# Shaping a minibinder against aq_1480

A glutamate stands out at this site on the uncharacterized protein aq_1480 from Aquifex aeolicus: it is a charged loop residue on a surface rich in leucines. An 84-residue minibinder meets that surface with two helices. All structures and binding effects described here are computed, and none has been measured.

Target sequence: MSLLTRRLKPYYEELLEPLVNFFGKYNVSPNLITLFGLFLVGLGSFFLYLENLILAFLLLLLGALADSIDGALARRLNLKTEFGAFLDSTVDRFSDALPFTALGVHYASYGDETGVLLSFLALISSFGVSYTRARAESLGVYGLGGVFERTERWIVLLGSILLGLLKLGLFIITLGSLITVFQRVYETKKALEVKR

Starting binder: SPEERERRRRAIRRFLSINYKQNALFFKLATRFLNRIFGRIIADPDISREIKRLARELKKLINRIGKIQLIKAERKYKERVRRL

Predicted starting complex, target first:
């Protein structure tokens, strides 16, 4: 986990605890929350494509919160399963991709080639952060770090919407994610050298 | 048909107007919210002088960004309407 993720996780989990308790009280399925979160991100991404920033911000924020709640709820109710973990990580890839796809199409409709390029690069580099972790784990390499992970990505995305600095946000996401990918390639190389 | 084209133009104009008004409101609310947060940091006697200095500079930057985004949003709206 990144340093920022590690330091912020207790605070945002504490903030989310009333919602987790509420959903636990009514026995709401963690997988249902996961899929509803994906729907919220999809809808928020549609409004991002339309450049309606208030609706995009609110829906994307709610979708990101839903992703945080489903894991906490599964732990609370002892409902963690291997399929649930697979579903969560798979849905996370689509949730991560939807806003960047929406921005790419948005910029394409206005002929803004720089915006299209940054959207594509943000998408690829963000997927690279997740893929390098999953691939390293499949080879027995665990505990990979990185300065820029999913939490930082979503904070920058939402902050860029809040400030109307979308291309700057895309650039920051691309740069931070690429740094993390290179960090993880180096760490994995070192880990595999020790293991051999 | 000419009637359907004009009807579509009016619908698009309404959408652009609503969208601009909502984005302008969003930037105003976002600027107010961020100013309130930084104002509380600046006024807190338990916070170090260095952090307060940073908060003051960020507050200035947030206000400038907010004004720029409002001007940019209005300019973009007028340009899109003109191209209808």
């Amino acid at each position: 986990m990144s340093l920022l993720t590690r330091r912020l996780k207790p605070y945002y989990e504490e903030l989310l605890e009333p919602l987790v308790n509420f959903f636990g009280k009514y026995n709401v399925s963690p997988n249902l929350i996961t899929l509803f979160g994906l729907f919220l991100v999809g809808l928020g991404s549609f409004f991002l494509y339309l450049e309606n920033l208030i609706l995009a911000f609110l829906l994307l924020l709610l979708g990101a919160l839903a992703d945080s709640i489903d894991g906490a709820l599964a732990r609370r109710l002892n409902l963690k399963t291997e399929f649930g973990a697979f579903l969560d990580s798979t849905v996370d890839r689509f949730s991560d991709a939807l806003p960047f796809t929406a921005l790419g199409v948005h910029y394409a409709s206005y002929g803004d080639e720089t915006g299209v390029l940054l959207s594509f690069l943000a998408l690829i580099s963000s997927f690279g952060v997740s893929y390098t972790r999953a691939r390293a784990e499949s080879l027995g390499v665990y505990g990979l770090g990185g300065v820029f992970e999913r939490t930082e990505r979503w904070i920058v995305l939402l902050g860029s919407i809040l400030l109307g600095l979308l291309k700057l946000g895309l650039f920051i996401i691309t740069l931070g994610s690429l740094i993390t990918v290179f960090q993880r390639v180096y760490e994995t190389k070192k880990a595999l050298e020790v293991k051999r | 048909s000419p009637e359907e084209r004009e009807r579509r133009r009016r619908a698009i104009r309404r959408f652009l107007s609503i969208n601009y008004k909502q984005n302008a409101l969003f930037f105003k609310l976002a600027t107010r919210f961020l100013n309130r947060i930084f104002g509380r940091i600046i006024a807190d006697p338990d916070i170090s002088r260095e952090i307060k200095r940073l908060a003051r500079e960020l507050k200035k930057l947030i206000n400038r960004i907010g004004k720029i985004q409002l001007i940019k949003a209005e300019r973009k709206y007028k340009e899109r309407v003109r191209r209808l």

Each step mutates the incumbent, the best design so far.

## Step 1: Q22Y and K76R

Problem. Binder Q22, on helix 1, hydrogen bonds to target N52, while binder K76, on helix 2, forms a salt bridge with target E51. Do Q22Y and K76R together reduce the binder's hold?

Solution. Yes, the predicted hold is reduced, and the starting design stays. Y22 only grazes target I54, while R76 keeps the bridge. Binder F15 and I65 lose target L50 and L165, respectively. The bulky tyrosine may shift the binder, but neither mutation is isolated.

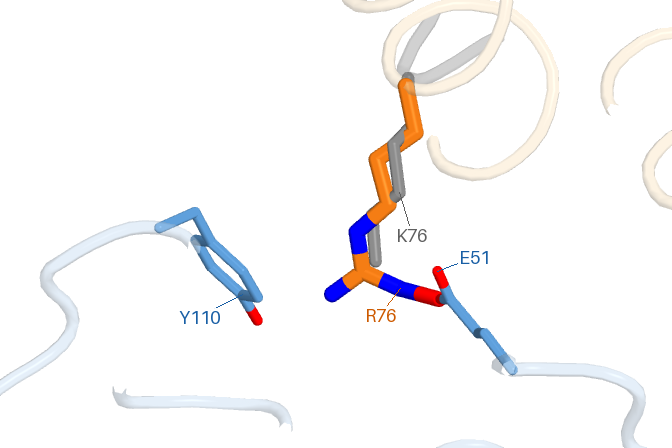
K76R near target E51 and Y110, with the old side chain gray, the new one orange and target residues blue. Throughout, dashed lines are the polar contacts of just the one model drawn; the discussion ignores those that don't recur across predictions.

## Step 2: N23R

Problem. Binder N23, on helix 1, hydrogen bonds to the backbone of target E51 and L53 and rests against L53. Is binding enhanced by N23R?

Solution. Yes, predicted binding is enhanced, and N23R is carried forward. R23 keeps only the packing, but binder Q22 takes over the backbone bonds. The glutamine amide seems to substitute for the asparagine, although this exchange does not clearly explain the gain.

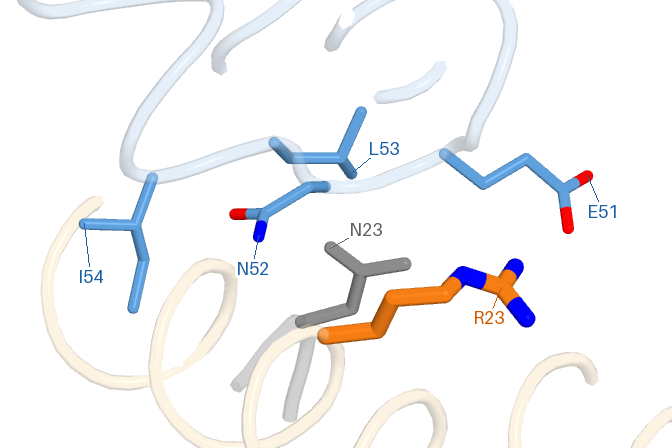
N23R beside target E51, N52, L53 and I54.

## Step 3: Q22M

Problem. Binder Q22 now bonds to the backbone of target E51 and L53 and leans on N52. Could you say whether Q22M is favourable for binding?

Solution. It is predicted to be strongly unfavourable, so the incumbent stands. No reliable bound arrangement emerges. Methionine cannot reproduce an amide's hydrogen bonds, which probably matters now that binder position 23 no longer supplies them.

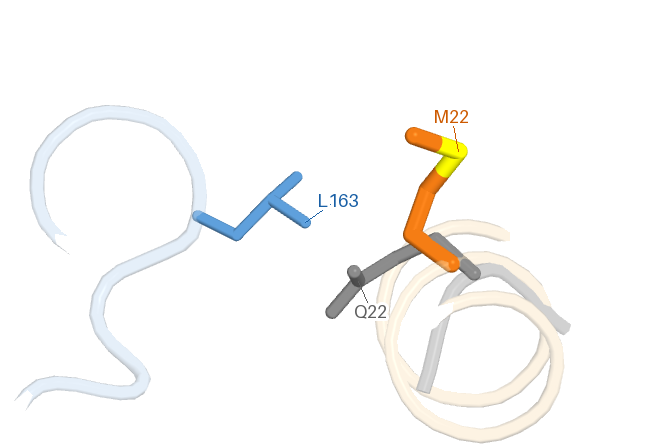
Q22M with target L163, the old binder laid onto the new pose.

## Step 4: F26G and K76I

Problem. Binder F26, on helix 1, nestles among target L53, I54, F57, I161 and L162, and binder K76 pairs with target E51. Do F26G and K76I loosen the hold?

Solution. Yes, the modelled hold is greatly reduced, and both are discarded. The binder cannot be placed with confidence. Removing a ring from a hydrophobic patch and putting flexible glycine in a helix are plausible causes, though K76I may contribute.

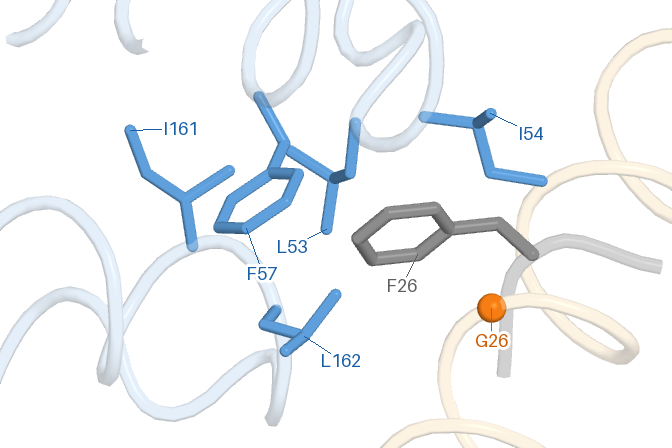
F26G among target L53, I54, F57, I161 and L162.

## Step 5: Q22A

Problem. Binder Q22 still touches target N52 and bonds to the backbone of E51 and L53. Does the Q22A variant enhance binding?

Solution. No, computed binding is sharply diminished, and the incumbent remains. The bound position becomes uncertain. As with methionine, the likely trouble is that this R23-bearing binder has no amide left at position 22 or 23 to grip the target backbone.

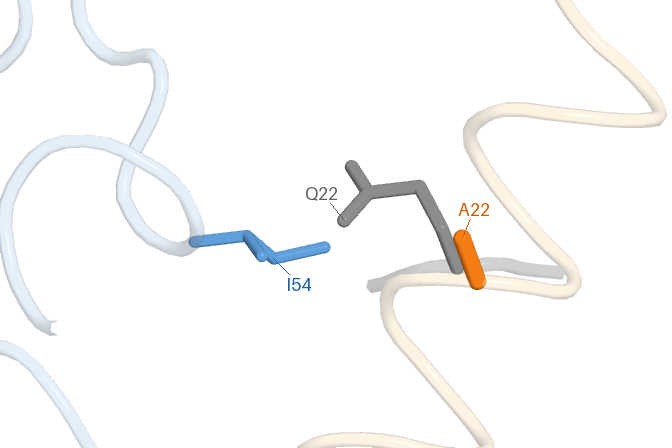
Q22A with target I54, the old binder superimposed on the new pose.

## Step 6: I65M

Problem. Binder I65, on helix 2, lies against target L163. Is I65M a favourable change?

Solution. No, the prediction is unfavourable, and isoleucine stays. M65 contacts target L165 instead. Binder Q69 also loses target L163, and binder L25 loses target I54, although binder K76 gains a hydrogen bond to target Y110. The branched isoleucine may seat helix 2 better than flexible methionine does.

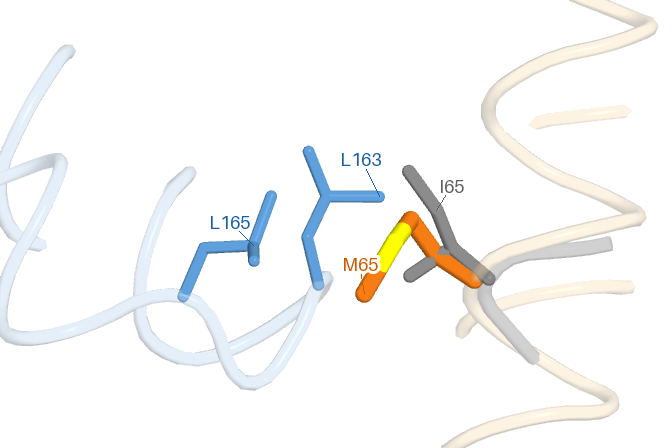
I65M near target L163 and L165.

## Step 7: Q69T

Problem. Binder Q69, on helix 2, touches target L163 and G164 and hydrogen bonds to their backbone. May I ask whether Q69T reduces the hold?

Solution. Yes, the predicted hold falls steeply, so glutamine is retained. There is no trustworthy pose to inspect. Threonine is probably too short to reach the backbone where the target helix gives way to a loop, and it is also a poorer helix former.

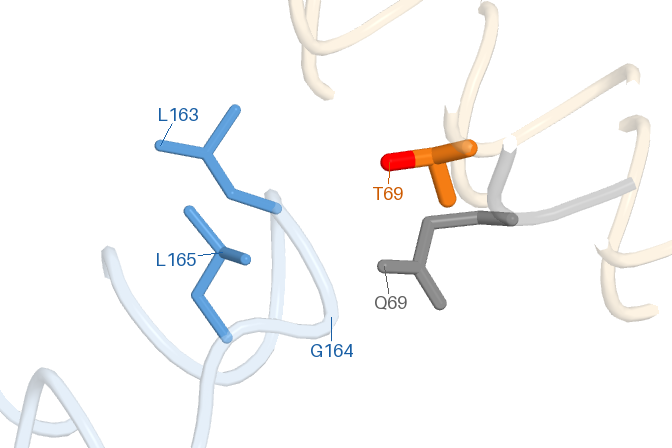
Q69T beside target L163, G164 and L165.

## Step 8: F26V

Problem. Binder F26 spans target L53, I54, F57, I161 and L162. Is binding enhanced by F26V?

Solution. No, it is predicted to be greatly diminished, and the mutation is dropped. The binder finds no convincing placement. Valine is hydrophobic but small, which suggests that this patch calls for the reach or flat shape of a ring.

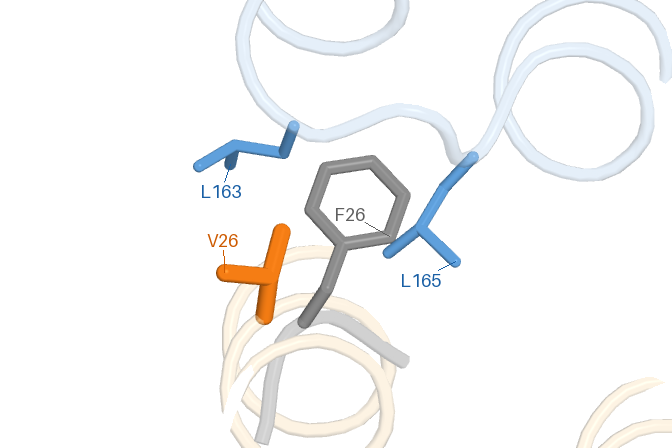
F26V with target L163 and L165, the old binder overlaid on the new pose.

## Step 9: K76N

Problem. Binder K76 makes a salt bridge with target E51. Would you call K76N favourable for binding?

Solution. It is neutral in the prediction, and the incumbent is kept. N76 has no lasting contact, and binder R80 also loses its bridge to target E51. Among other shifts, binder Q22 gains contact with target I54. These charge pairs may add little because water competes for them, or the new contact may compensate.

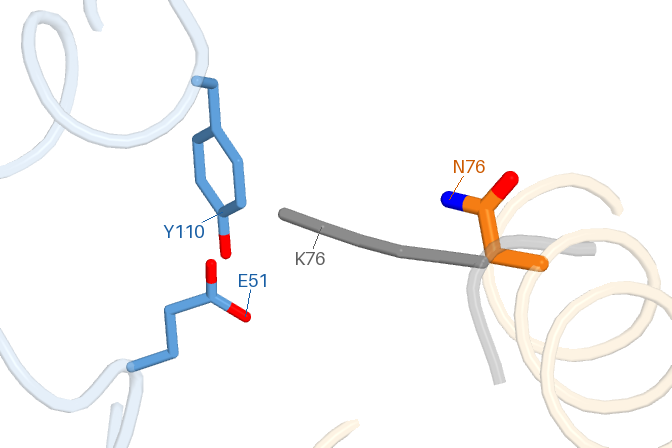
K76N near target E51 and Y110.

## Step 10: Q22A and R23N

Problem. Binder Q22 bonds to the backbone of target E51 and L53 and touches N52, while binder R23 rests on target L53. Do Q22A and R23N together reduce the hold?

Solution. No, the modelled hold becomes firmer, and both are carried forward. N23 recovers the backbone bonds, while A22 merely brushes target N52 and I54. Binder F15 regains target L50, and binder N19 regains target N52.

This design differs from the step 5 variant only by R23N, so asparagine is what makes alanine acceptable. It differs from the start only by Q22A, so alanine helps when N23 is present. The target backbone apparently needs an amide from either position, and once N23 supplies it, a small neighbour may fit more easily.

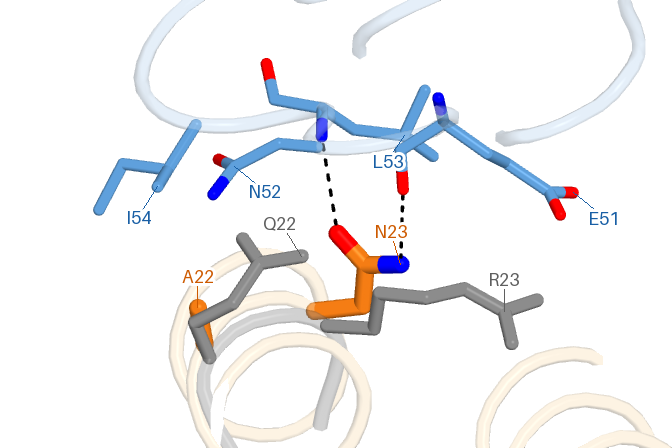
R23N and Q22A beside target E51, N52, L53 and I54.

## Step 11: F26H

Problem. Binder F26 makes nonpolar contact with target L53, I54, F57, I161 and L162. Is binding enhanced by the F26H variant?

Solution. Yes, computed binding is enhanced, and H26 joins the incumbent. It still presses against target L53, I54, F57 and L162, and adds hydrogen bonds to the backbone of I161 and L162. Binder L25 regains target I54, and binder F27 and Q69 gain contacts with target L163. Histidine probably suits the site because its flat ring covers the patch while its nitrogens satisfy backbone groups left exposed at the end of a target helix.

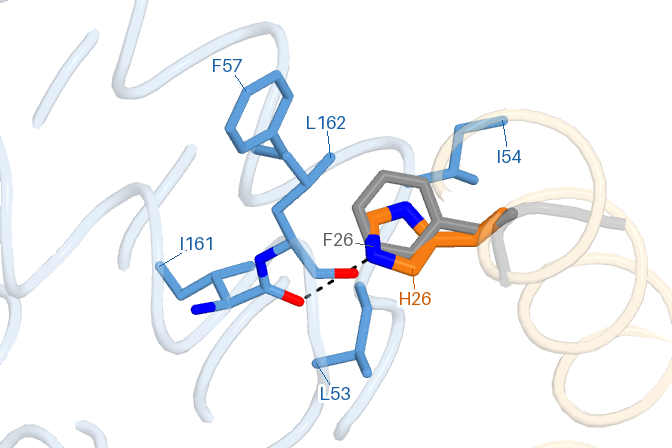
F26H among target L53, I54, F57, I161 and L162.

## Step 12: F15W and R80Y

Problem. Binder F15, on helix 1, touches target L50. Binder R80, on helix 2, pairs with target E51 and lies against Y110. Are F15W and R80Y favourable together?

Solution. They are predicted to be neither favourable nor harmful, and neither is kept. W15 still meets target L50, and Y80 meets target Y110 without the salt bridge. Both positions appear tolerant, although opposing effects could be cancelling.

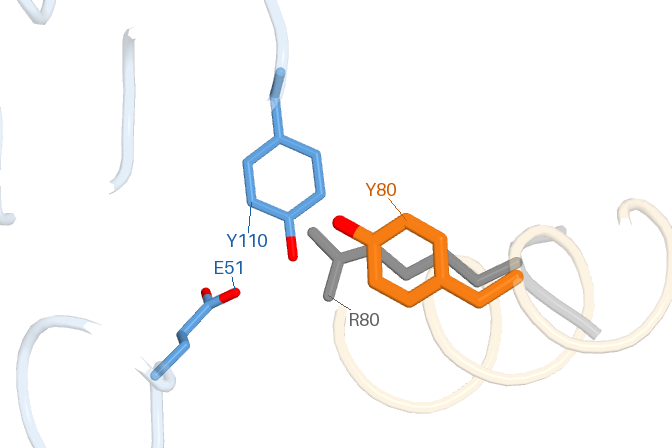
R80Y near target E51 and Y110.

## Step 13: H26F and F27Y

Problem. Binder H26 covers the hydrophobic patch and bonds to the backbone of target I161 and L162. Its neighbour F27 touches target L53, L163 and G164. Do H26F and F27Y weaken the hold?

Solution. Yes, the expected hold is much weaker, and the incumbent stays. F26 packs without the backbone bonds, Y27 and binder Q69 lose target L163, and binder L25 loses target I54. Undoing step 11 probably explains part of the drop. Its size hints that the tyrosine hydroxyl also hurts, but F27Y is not tested alone.

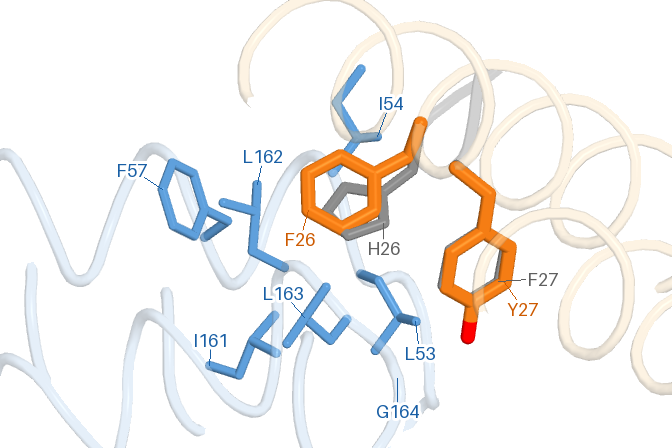
H26F and F27Y with target L53, I54, F57 and I161 through G164.

## Step 14: N23L

Problem. Binder N23 bonds to the backbone of target E51 and L53 and sits against L53. Does N23L enhance binding?

Solution. No, predicted binding is diminished, and asparagine stays. Leucine is similar in size and keeps the packing, but its side chain cannot hydrogen bond. Binder N19 also loses its bonds to the backbone of target L50 and E51. New contacts, including a bond from binder H26 to the backbone of target I54, seem insufficient to compensate.

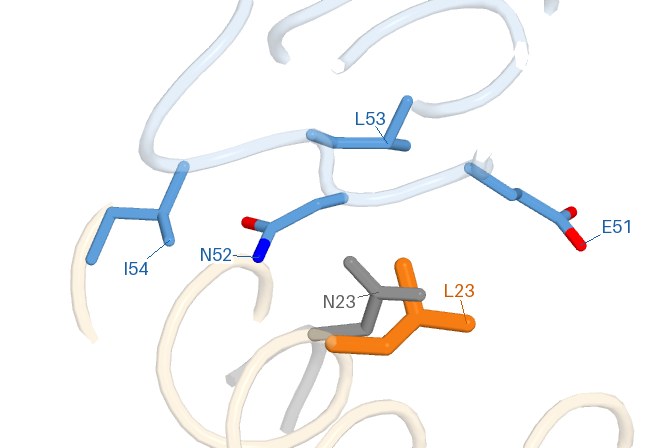
N23L beside target E51, N52, L53 and I54.

## Step 15: F15M

Problem. Binder F15 rests on target L50. Could you say whether F15M is a favourable change?

Solution. Its computed effect is neutral, leaving the incumbent in place. M15 makes no persistent contact and binder N19 loses some of its own, while binder I62 reaches target L163. The contact with target L50 therefore looks dispensable.

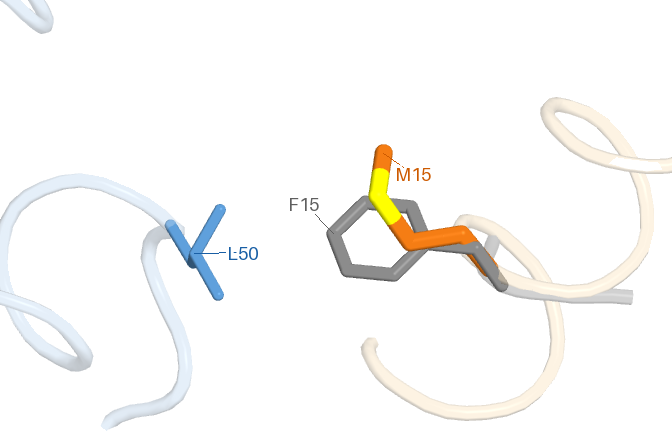
F15M near target L50.

## Step 16: N23W and L34F

Problem. Binder N23 bonds to the backbone of target E51 and L53. Further along helix 1, binder L34 touches target L162. Do N23W and L34F reduce the hold?

Solution. Yes, the predicted hold is severely reduced, and both are rejected. No dependable complex emerges. Tryptophan removes the amide and may crowd the target loop, but its effect cannot be separated from that of L34F.

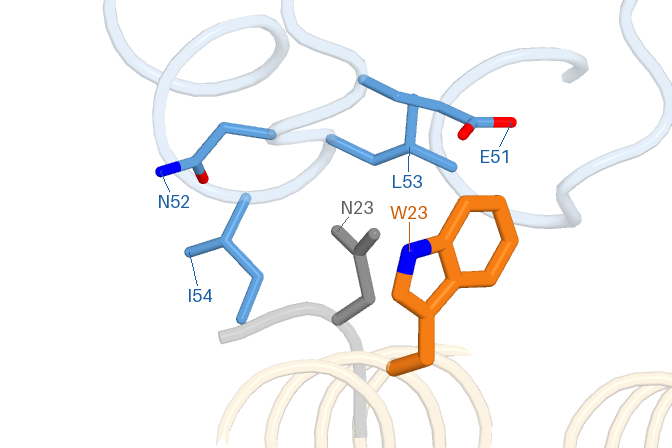
N23W beside target E51, N52, L53 and I54.

## Step 17: H26L

Problem. Binder H26 contacts target L53, I54, F57 and L162 and bonds to the backbone of I161 and L162. Is binding enhanced by H26L?

Solution. No, modelled binding is greatly diminished, and histidine remains. L26 touches target L53, I54 and L162 but loses F57 and the backbone bonds. Binder L34 and I65 lose their packing too. As with valine, hydrophobicity alone seems unable to replace a ring.

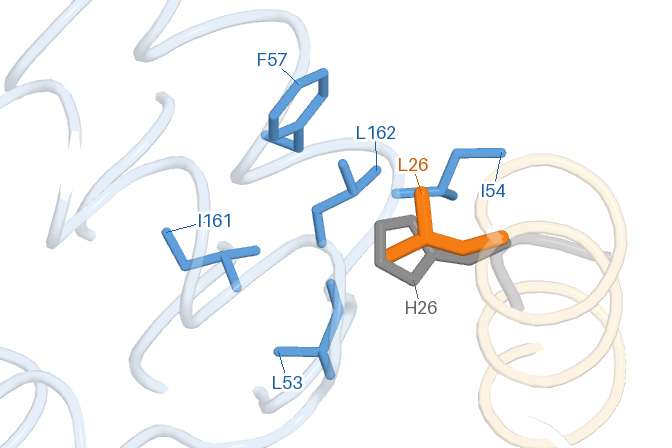
H26L among target L53, I54, F57, I161 and L162.

## What this target wants from a binder

The best design comes from step 11 and differs from the start by Q22A and F26H. It is predicted to bind far better than the start, with a confidently modelled interface.

Final binder: SPEERERRRRAIRRFLSINYKANALHFKLATRFLNRIFGRIIADPDISREIKRLARELKKLINRIGKIQLIKAERKYKERVRRL

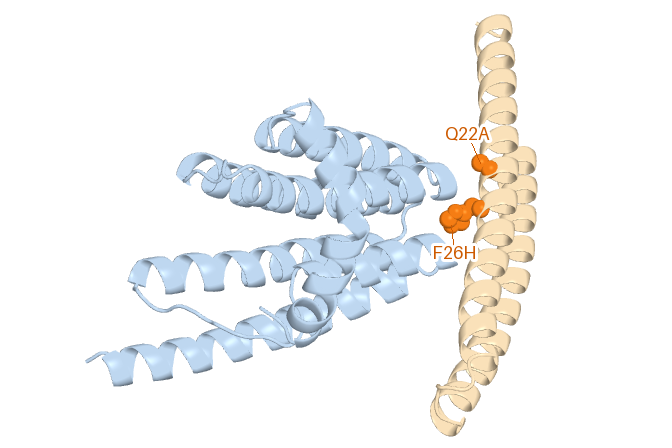
The final complex, with the target pale blue, the binder pale orange and side chains that differ from the start as orange spheres.

The predictions favour a binder that covers the hydrophobic patch while hydrogen bonding to the target backbone around it. At binder position 26, histidine does both and outperforms phenylalanine. The predictions also favour amides on either side: binder N23 for the backbone of target E51 and L53, and the longer Q69 for that of target L163 and G164. Alanine suits binder position 22 when N23 is present, whereas R23 appears to depend on Q22.

Binder N19 adds bonds around the target's glutamate loop, and binder L25, F27, A30, L34 and I65 supply nonpolar packing, with isoleucine preferred to methionine at 65. Binder positions 15, 76 and 80 look more forgiving, and the salt bridges to target E51 seem less important than the bonds to its backbone.

The predictions argue against valine or leucine at binder position 26, threonine at 69, and leaving both 22 and 23 without an amide.